# Reading a nanobody interface on a nucleotidyl transferase domain

The surface this nanobody covers is a leucine-rich helix with charged and polar residues around it. It belongs to a polymerase nucleotidyl transferase domain-containing protein from Burkholderiaceae.

Target sequence: MRPSEALARHRVEVLRILDAAGVQSVRVFGSVARGEDTEESDLDLWIDAPPGFTLLDLGRLIADLKELLGVPVDIGTGFRTQRIADDVARDAKPLRVWLASMADGEGNAT

Starting nanobody: DVQLVESGGGLVQPGGSLRLSCAASESISHIFLMAWYRQGPGEQRELVAVIDIFGETDYADSVKGRFTISRDNAKNMVYLLMSNLRPEDTAVYYCNRIARPPWGQGTQVTVSS

The predicted pose of the binder on its target:
Amino acid sequence: MRPSEALARHRVEVLRILDAAGVQSVRVFGSVARGEDTEESDLDLWIDAPPGFTLLDLGRLIADLKELLGVPVDIGTGFRTQRIADDVARDAKPLRVWLASMADGEGNAT
Amino acid sequence: DVQLVESGGGLVQPGGSLRLSCAASESISHIFLMAWYRQGPGEQRELVAVIDIFGETDYADSVKGRFTISRDNAKNMVYLLMSNLRPEDTAVYYCNRIARPPWGQGTQVTVSS
């Protein structure tokens, strides 16, 4: 299953997990955001971490989403280098906007 | 796919030290998080240490101040230096990219008085 399909299929629980982790600003980027993902692709997410969010919290969030979606998940946060920031800025989309575009493509043709 | 092989485990007395090694089959320089997990008898696998691509680290409370994770991207290695070991640190230790199958065989650490 492609990460885009898994993400759209599990949208309610994905958002629930992210809300429970206290993460409000989530972006999808990489091949999923470009509409180019394959069954070999990772789901690439970028988050703005809430105050007190640790690398252990990030690791737990990755594991929870991977278990739910059945696909590899990578989550980044912070802008430590310009190259990483440029990659995210180039193709990142807010997750809720991306999910809305998928629902429109699936059912709201008129 | 990156294969990860753990080594350096053994039998040690309480208060002792060990350094675990994790050899990667490919470059790890692009991998955002590398981690050590452990699994004691009859327990679930627990995340104990994590290091990001920038070299920032974090640890489970149970090992904080005693364990040190490091990565050497030039050698494709991740390490776990364990100091002041306790009997409750007895477990099989696994290196991973964050809950990403397949898991390696792990390396057994036994702390016994």

All structures and binding effects here are computed, and none is measured. Numbering runs sequentially along each chain, without an antibody scheme.

At the start, the binder's L47, V50, D52 and D58 gather around target L55 and L56. Binder F32 and L33 cover target L58, while binder I98 lies against target G59 and I62. Mutations are always in the nanobody, and each variant is compared with the template, the best design so far.

## D58S/R100F

D58 in CDR2 hydrogen-bonds to target T54 and the backbone of target L55 and L56, while R100 in CDR3 forms a salt bridge with target D42 and touches target P72. What happens when both lose their charge?

Computed binding goes down, and no reliable pose emerges. Serine may be too short for aspartate's hydrogen bonds, and phenylalanine cannot pair with an acid, but either mutation could be responsible.

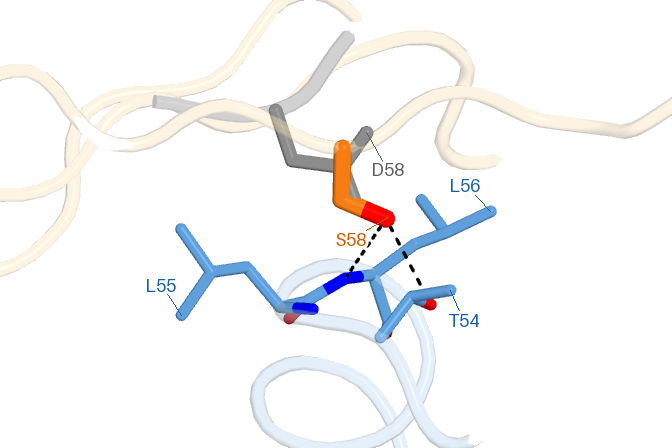
D58S beside target T54, L55 and L56, with the old side chain gray, the new one orange and target residues blue. The close-ups each come from a single predicted structure, whose polar contacts are dashed; the text follows the consensus of the predictions, so the two can differ.

## Y59L

Y59 in CDR2 only grazes target L56. Does exchanging its ring for leucine matter?

The prediction hardly moves, so the template stays. Leucine grazes the same residue, which suggests a peripheral position.

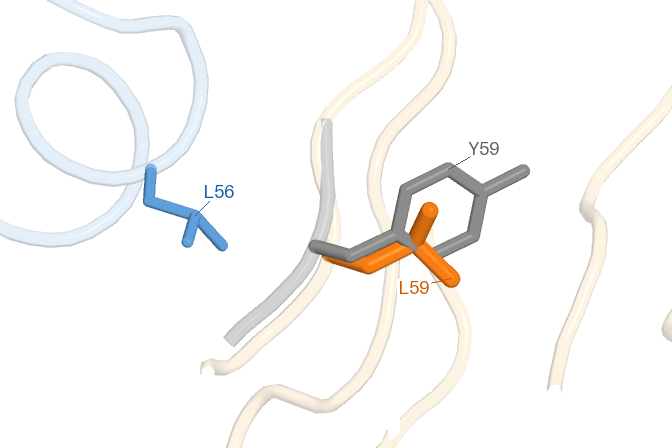
Y59L with target L56.

## F54W/Y59H

F54 in CDR2 rests on target R80 and I84, and Y59 skims target L56. How do two different aromatic rings fare?

The variant is about level with the template and is not kept. Tryptophan only brushes target T81 and I84, and histidine stays marginal at target L56. The larger ring apparently finds nothing more to grip.

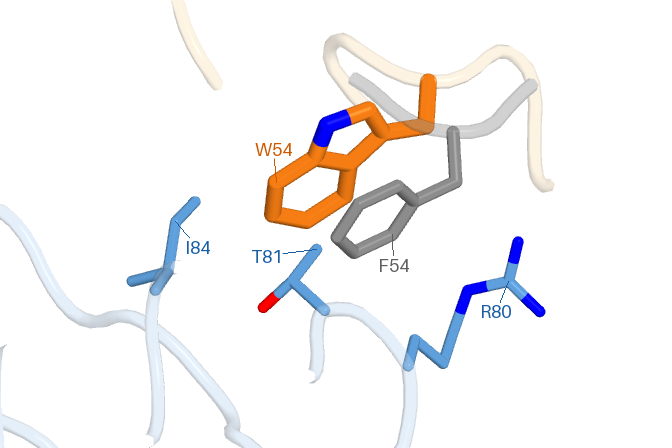
F54W with target R80, T81 and I84.

## R100H/P101D

In CDR3, R100 pairs with target D42 and touches target P72, while P101 barely reaches target K66. What follows from making this tip more acidic?

The modelled interface improves, and this becomes the template. D101 forms a salt bridge with target K66, H100 keeps a light touch on target P72, and binder F54 gains contact with target R83. The new charge pair plausibly makes up for the old one, though the mutations are not tested separately.

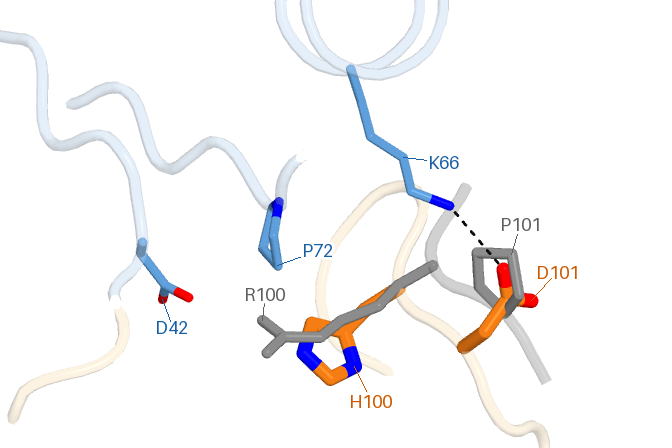
R100H/P101D with target D42, K66 and P72.

## F32I/V50I

In this template, F32 in CDR1 lies against target W46, L58 and I75 through T77, and V50 in CDR2 touches target L55. Can isoleucine serve at both places?

The variant comes out far behind in the prediction, without a dependable pose. Losing a broad ring or crowding target L55 with an extra carbon could each explain it.

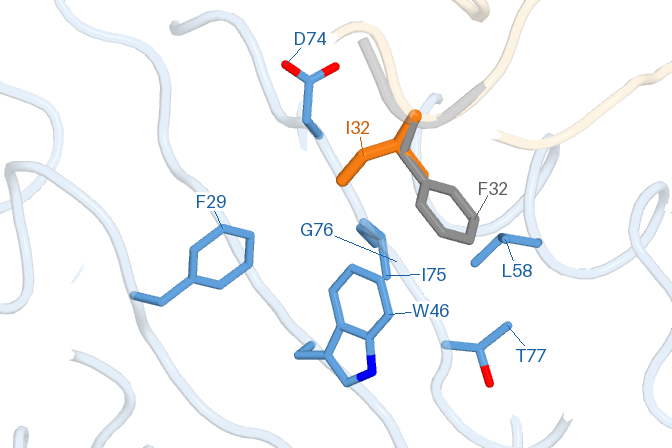
F32I with target residues including W46, L58, I75, G76 and T77.

## V50L/F54S

V50 meets target L55, and F54 now sits against target W46 and R83. What if the first grows and the second shrinks?

Computed binding drops steeply, and the nanobody has no convincing placement. Both variants that enlarge V50 fare badly, hinting at tight space, but each also removes a phenylalanine.

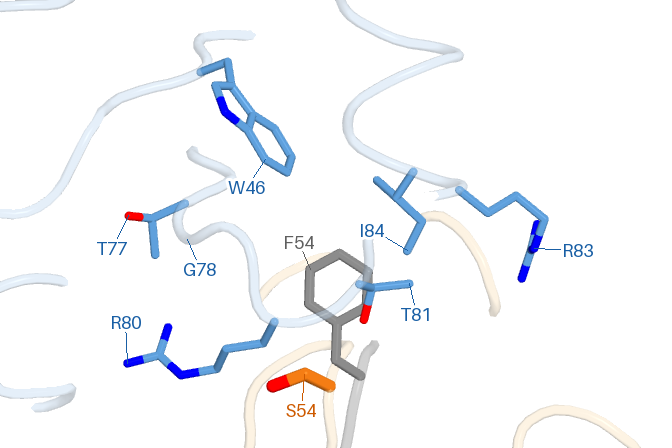
F54S with target residues including W46, R80, R83 and I84.

## F54V

Here only F54, the ring against target W46 and R83, changes. Is a small hydrophobic side chain enough?

This variant is inferior by the score. Valine makes no lasting contact, and binder F32 loses target L58, I75 and T77. Since the tryptophan variant held level, a large ring here may help seat the neighbouring loop.

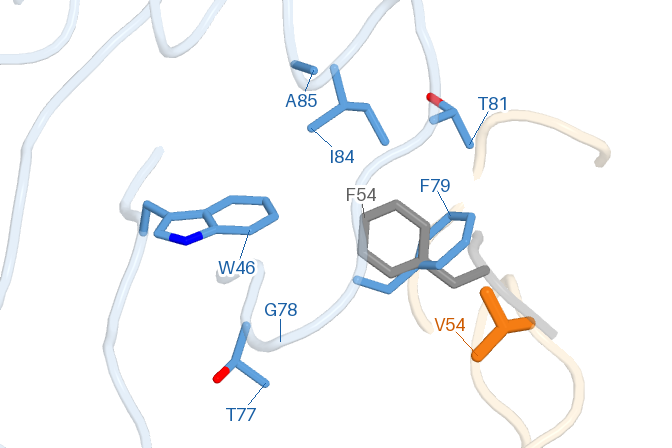
F54V with target residues including W46, T81 and I84.

## F54R/T57N

F54 contacts target W46 and R83, while T57, also in CDR2, just brushes target L55. How does a more polar loop do?

The modelled interface deteriorates. Arginine finds no stable partner, and asparagine stays marginal. Binder F32 loses target L58 and T77, although binder L47 gains target G59 and binder A99 gains target I62 and K66. A positive charge may sit poorly near the target's arginines, but valine suggests that losing the ring is enough.

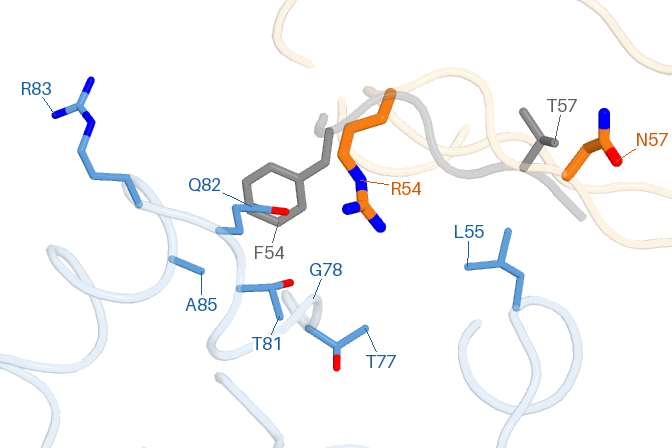
F54R/T57N with target residues including L55, T81 and R83.

## L33T/R97H

L33 in CDR1 leans on target L58, and R97 in CDR3 forms a salt bridge with target D42 in this template. Can smaller side chains take over?

Predicted binding falls sharply, leaving no trustworthy pose. Threonine offers less hydrophobic surface, and histidine is shorter than arginine and mostly uncharged, so either could be costly.

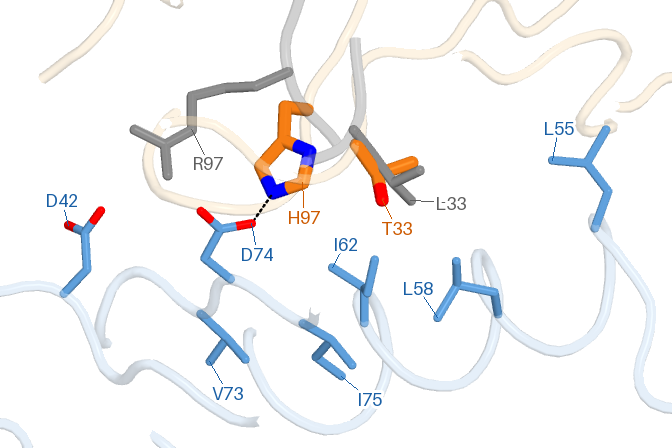
L33T/R97H with target residues including D42, L55 and L58.

## E56Y/D101Y

E56 in CDR2 now only skims target L55, T81 and R83, whereas D101 pairs with target K66. What do two tyrosines make of these sites?

The variant comes out behind in the prediction. Y56 settles against target R80, but Y101 holds no consistent contact, and binder F32 loses target T77. The missing salt bridge probably outweighs the added packing.

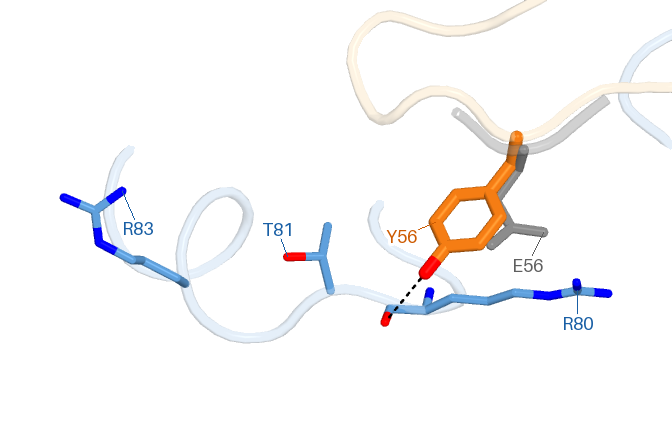
E56Y with target R80, T81 and R83.

## T57P/D58A

T57 lightly touches target L55, while D58 nestles against target L55 and L56 and hydrogen-bonds to their backbone. Do proline and alanine suit this stretch?

The result is far inferior by the score, with no reliable pose. Alanine cannot accept the exposed backbone NH groups typical of a helix's first turn, and proline may also distort the binder's strand.

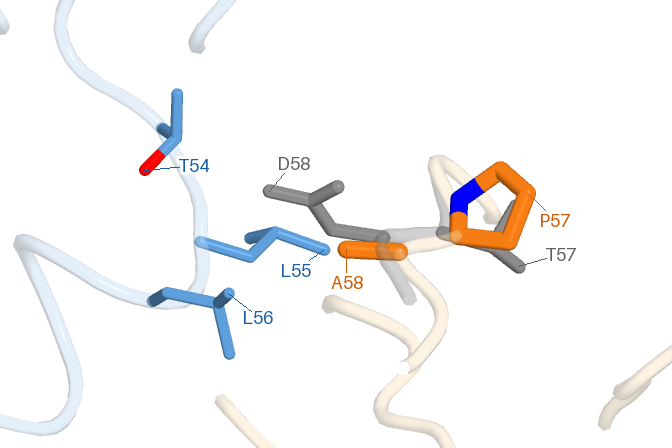
T57P/D58A with target T54, L55 and L56.

## T57L/I98M

T57 is at the fringe of target L55, and I98 in CDR3 lies on target G59 and I62. What do longer hydrophobic side chains bring?

The modelled interface deteriorates badly, and no credible pose remains. Glycine leaves a shallow patch on the target helix that may suit a compact, branched residue better than methionine, though T57L could share the blame.

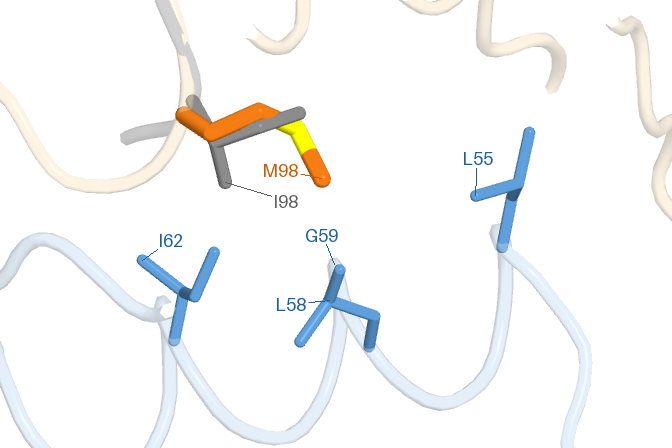
I98M with target L55, L58, G59 and I62.

## A99G

A99 in CDR3 touches target A63. What is one methyl group worth?

Computed binding goes up without it, and A99G joins the template. The pose shifts, and G99 makes a backbone-to-backbone hydrogen bond with V73 on a target strand. Binder L47 gains target G59 and binder F54 gains target R80, while binder F32 loses target L58, I75 and G76. Glycine's small size and flexibility probably let the loop approach the strand.

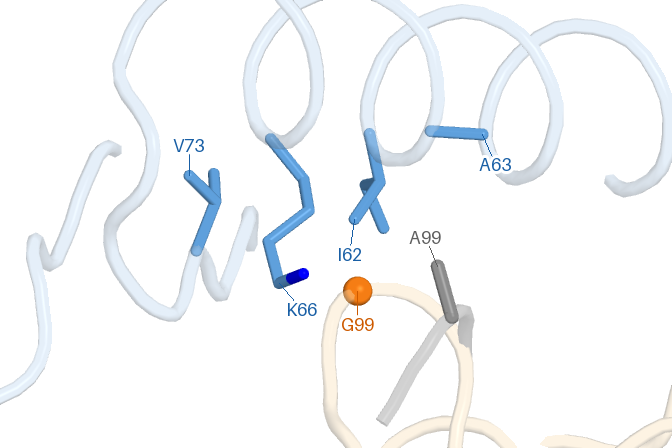
A99G with target I62, A63, K66 and V73.

## H100L

In the new template, H100 hydrogen-bonds to target D42 and rests on target P72. Can leucine stand in?

It comes out far behind in the prediction, with no settled pose. Leucine could cover a proline but cannot hydrogen-bond to an acid. Together with the earlier phenylalanine variant, this suggests a preference for a polar side chain such as histidine or arginine.

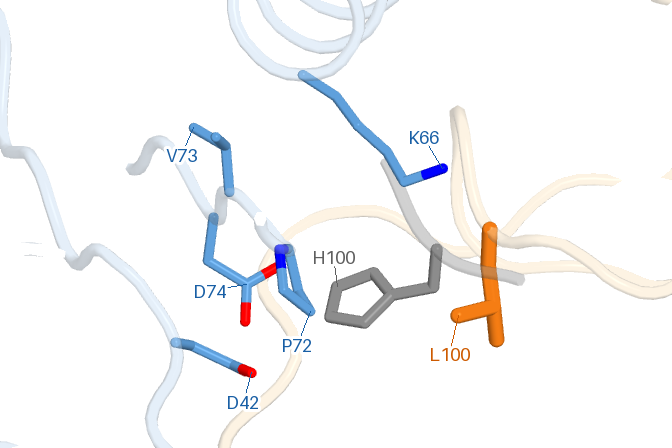
H100L with target D42, K66, P72, V73 and D74.

## I53S/I98V

I53 in CDR2 has no persistent target contact, and I98 covers target G59 and I62. What comes of trimming both?

The variant is superior by the score and becomes the template. Valine keeps both contacts, and serine makes no steady ones. Binder L33 loses target L58, binder F54 loses target R80, and binder D58 loses its hydrogen bond to the target L55 backbone. The contacts do not explain the gain, and neither mutation can be credited alone.

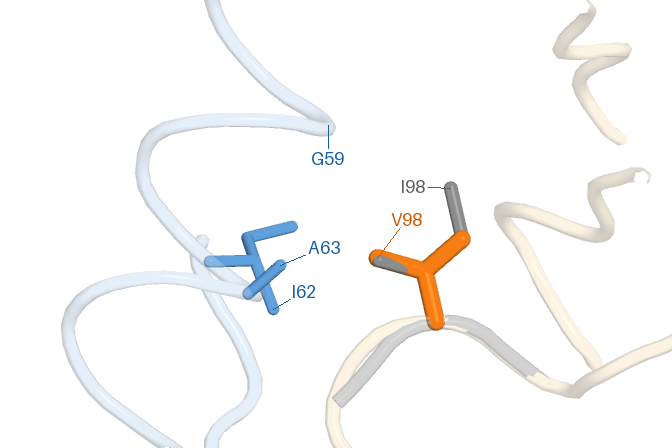
I98V with target G59, I62 and A63.

## D58Q

D58 sits against target L55 and L56, hydrogen-bonding to target T54 and the target L56 backbone. Can a longer, neutral amide do that job?

Computed binding goes down a long way. Glutamine touches all three residues, and binder L33 regains target L58, but both hydrogen bonds vanish. As the serine and alanine variants also hint, aspartate's length and charge seem well matched to the start of this helix.

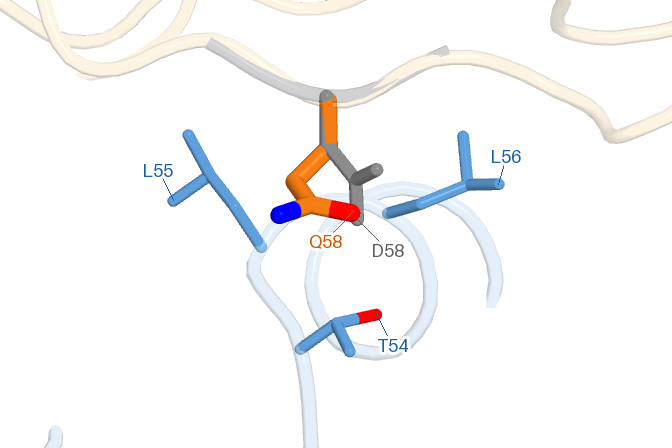
D58Q with target T54, L55 and L56.

## What this target wants from a binder

The best design carries I53S/I98V/A99G/R100H/P101D. It is far superior to the start in the prediction, although its modelled interface is only moderately confident.

Final nanobody: DVQLVESGGGLVQPGGSLRLSCAASESISHIFLMAWYRQGPGEQRELVAVIDSFGETDYADSVKGRFTISRDNAKNMVYLLMSNLRPEDTAVYYCNRVGHDPWGQGTQVTVSS

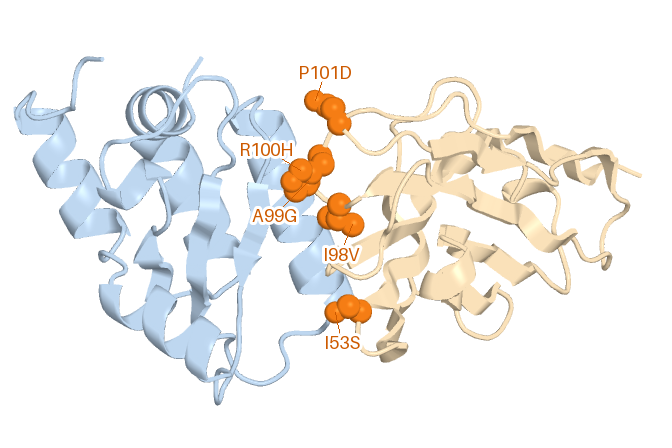
The whole final complex, with the target pale blue, the binder pale orange and side chains that differ from the start as orange spheres.

The predictions favor a hydrophobic cover over target L55 and L56, supplied by binder L33, L47 and V50, with binder D52 alongside. They favor aspartate at binder position 58, hydrogen-bonded to the start of the helix. In CDR3 they favor a compact, branched residue at 98 over target G59 and I62, and glycine at 99 against the target V73 backbone. A polar histidine suits 100, near target P72 and D42, and an acid suits 101, facing target K66.

They disfavor replacing binder D58, putting a purely hydrophobic residue at 100, or removing the ring at 54, although that ring is not among the final contacts. Enlarging binder V50 or I98 and replacing binder F32, L33 or R97 also look risky, but that evidence comes only from paired mutations. Binder position 59 appears tolerant and offers little to gain.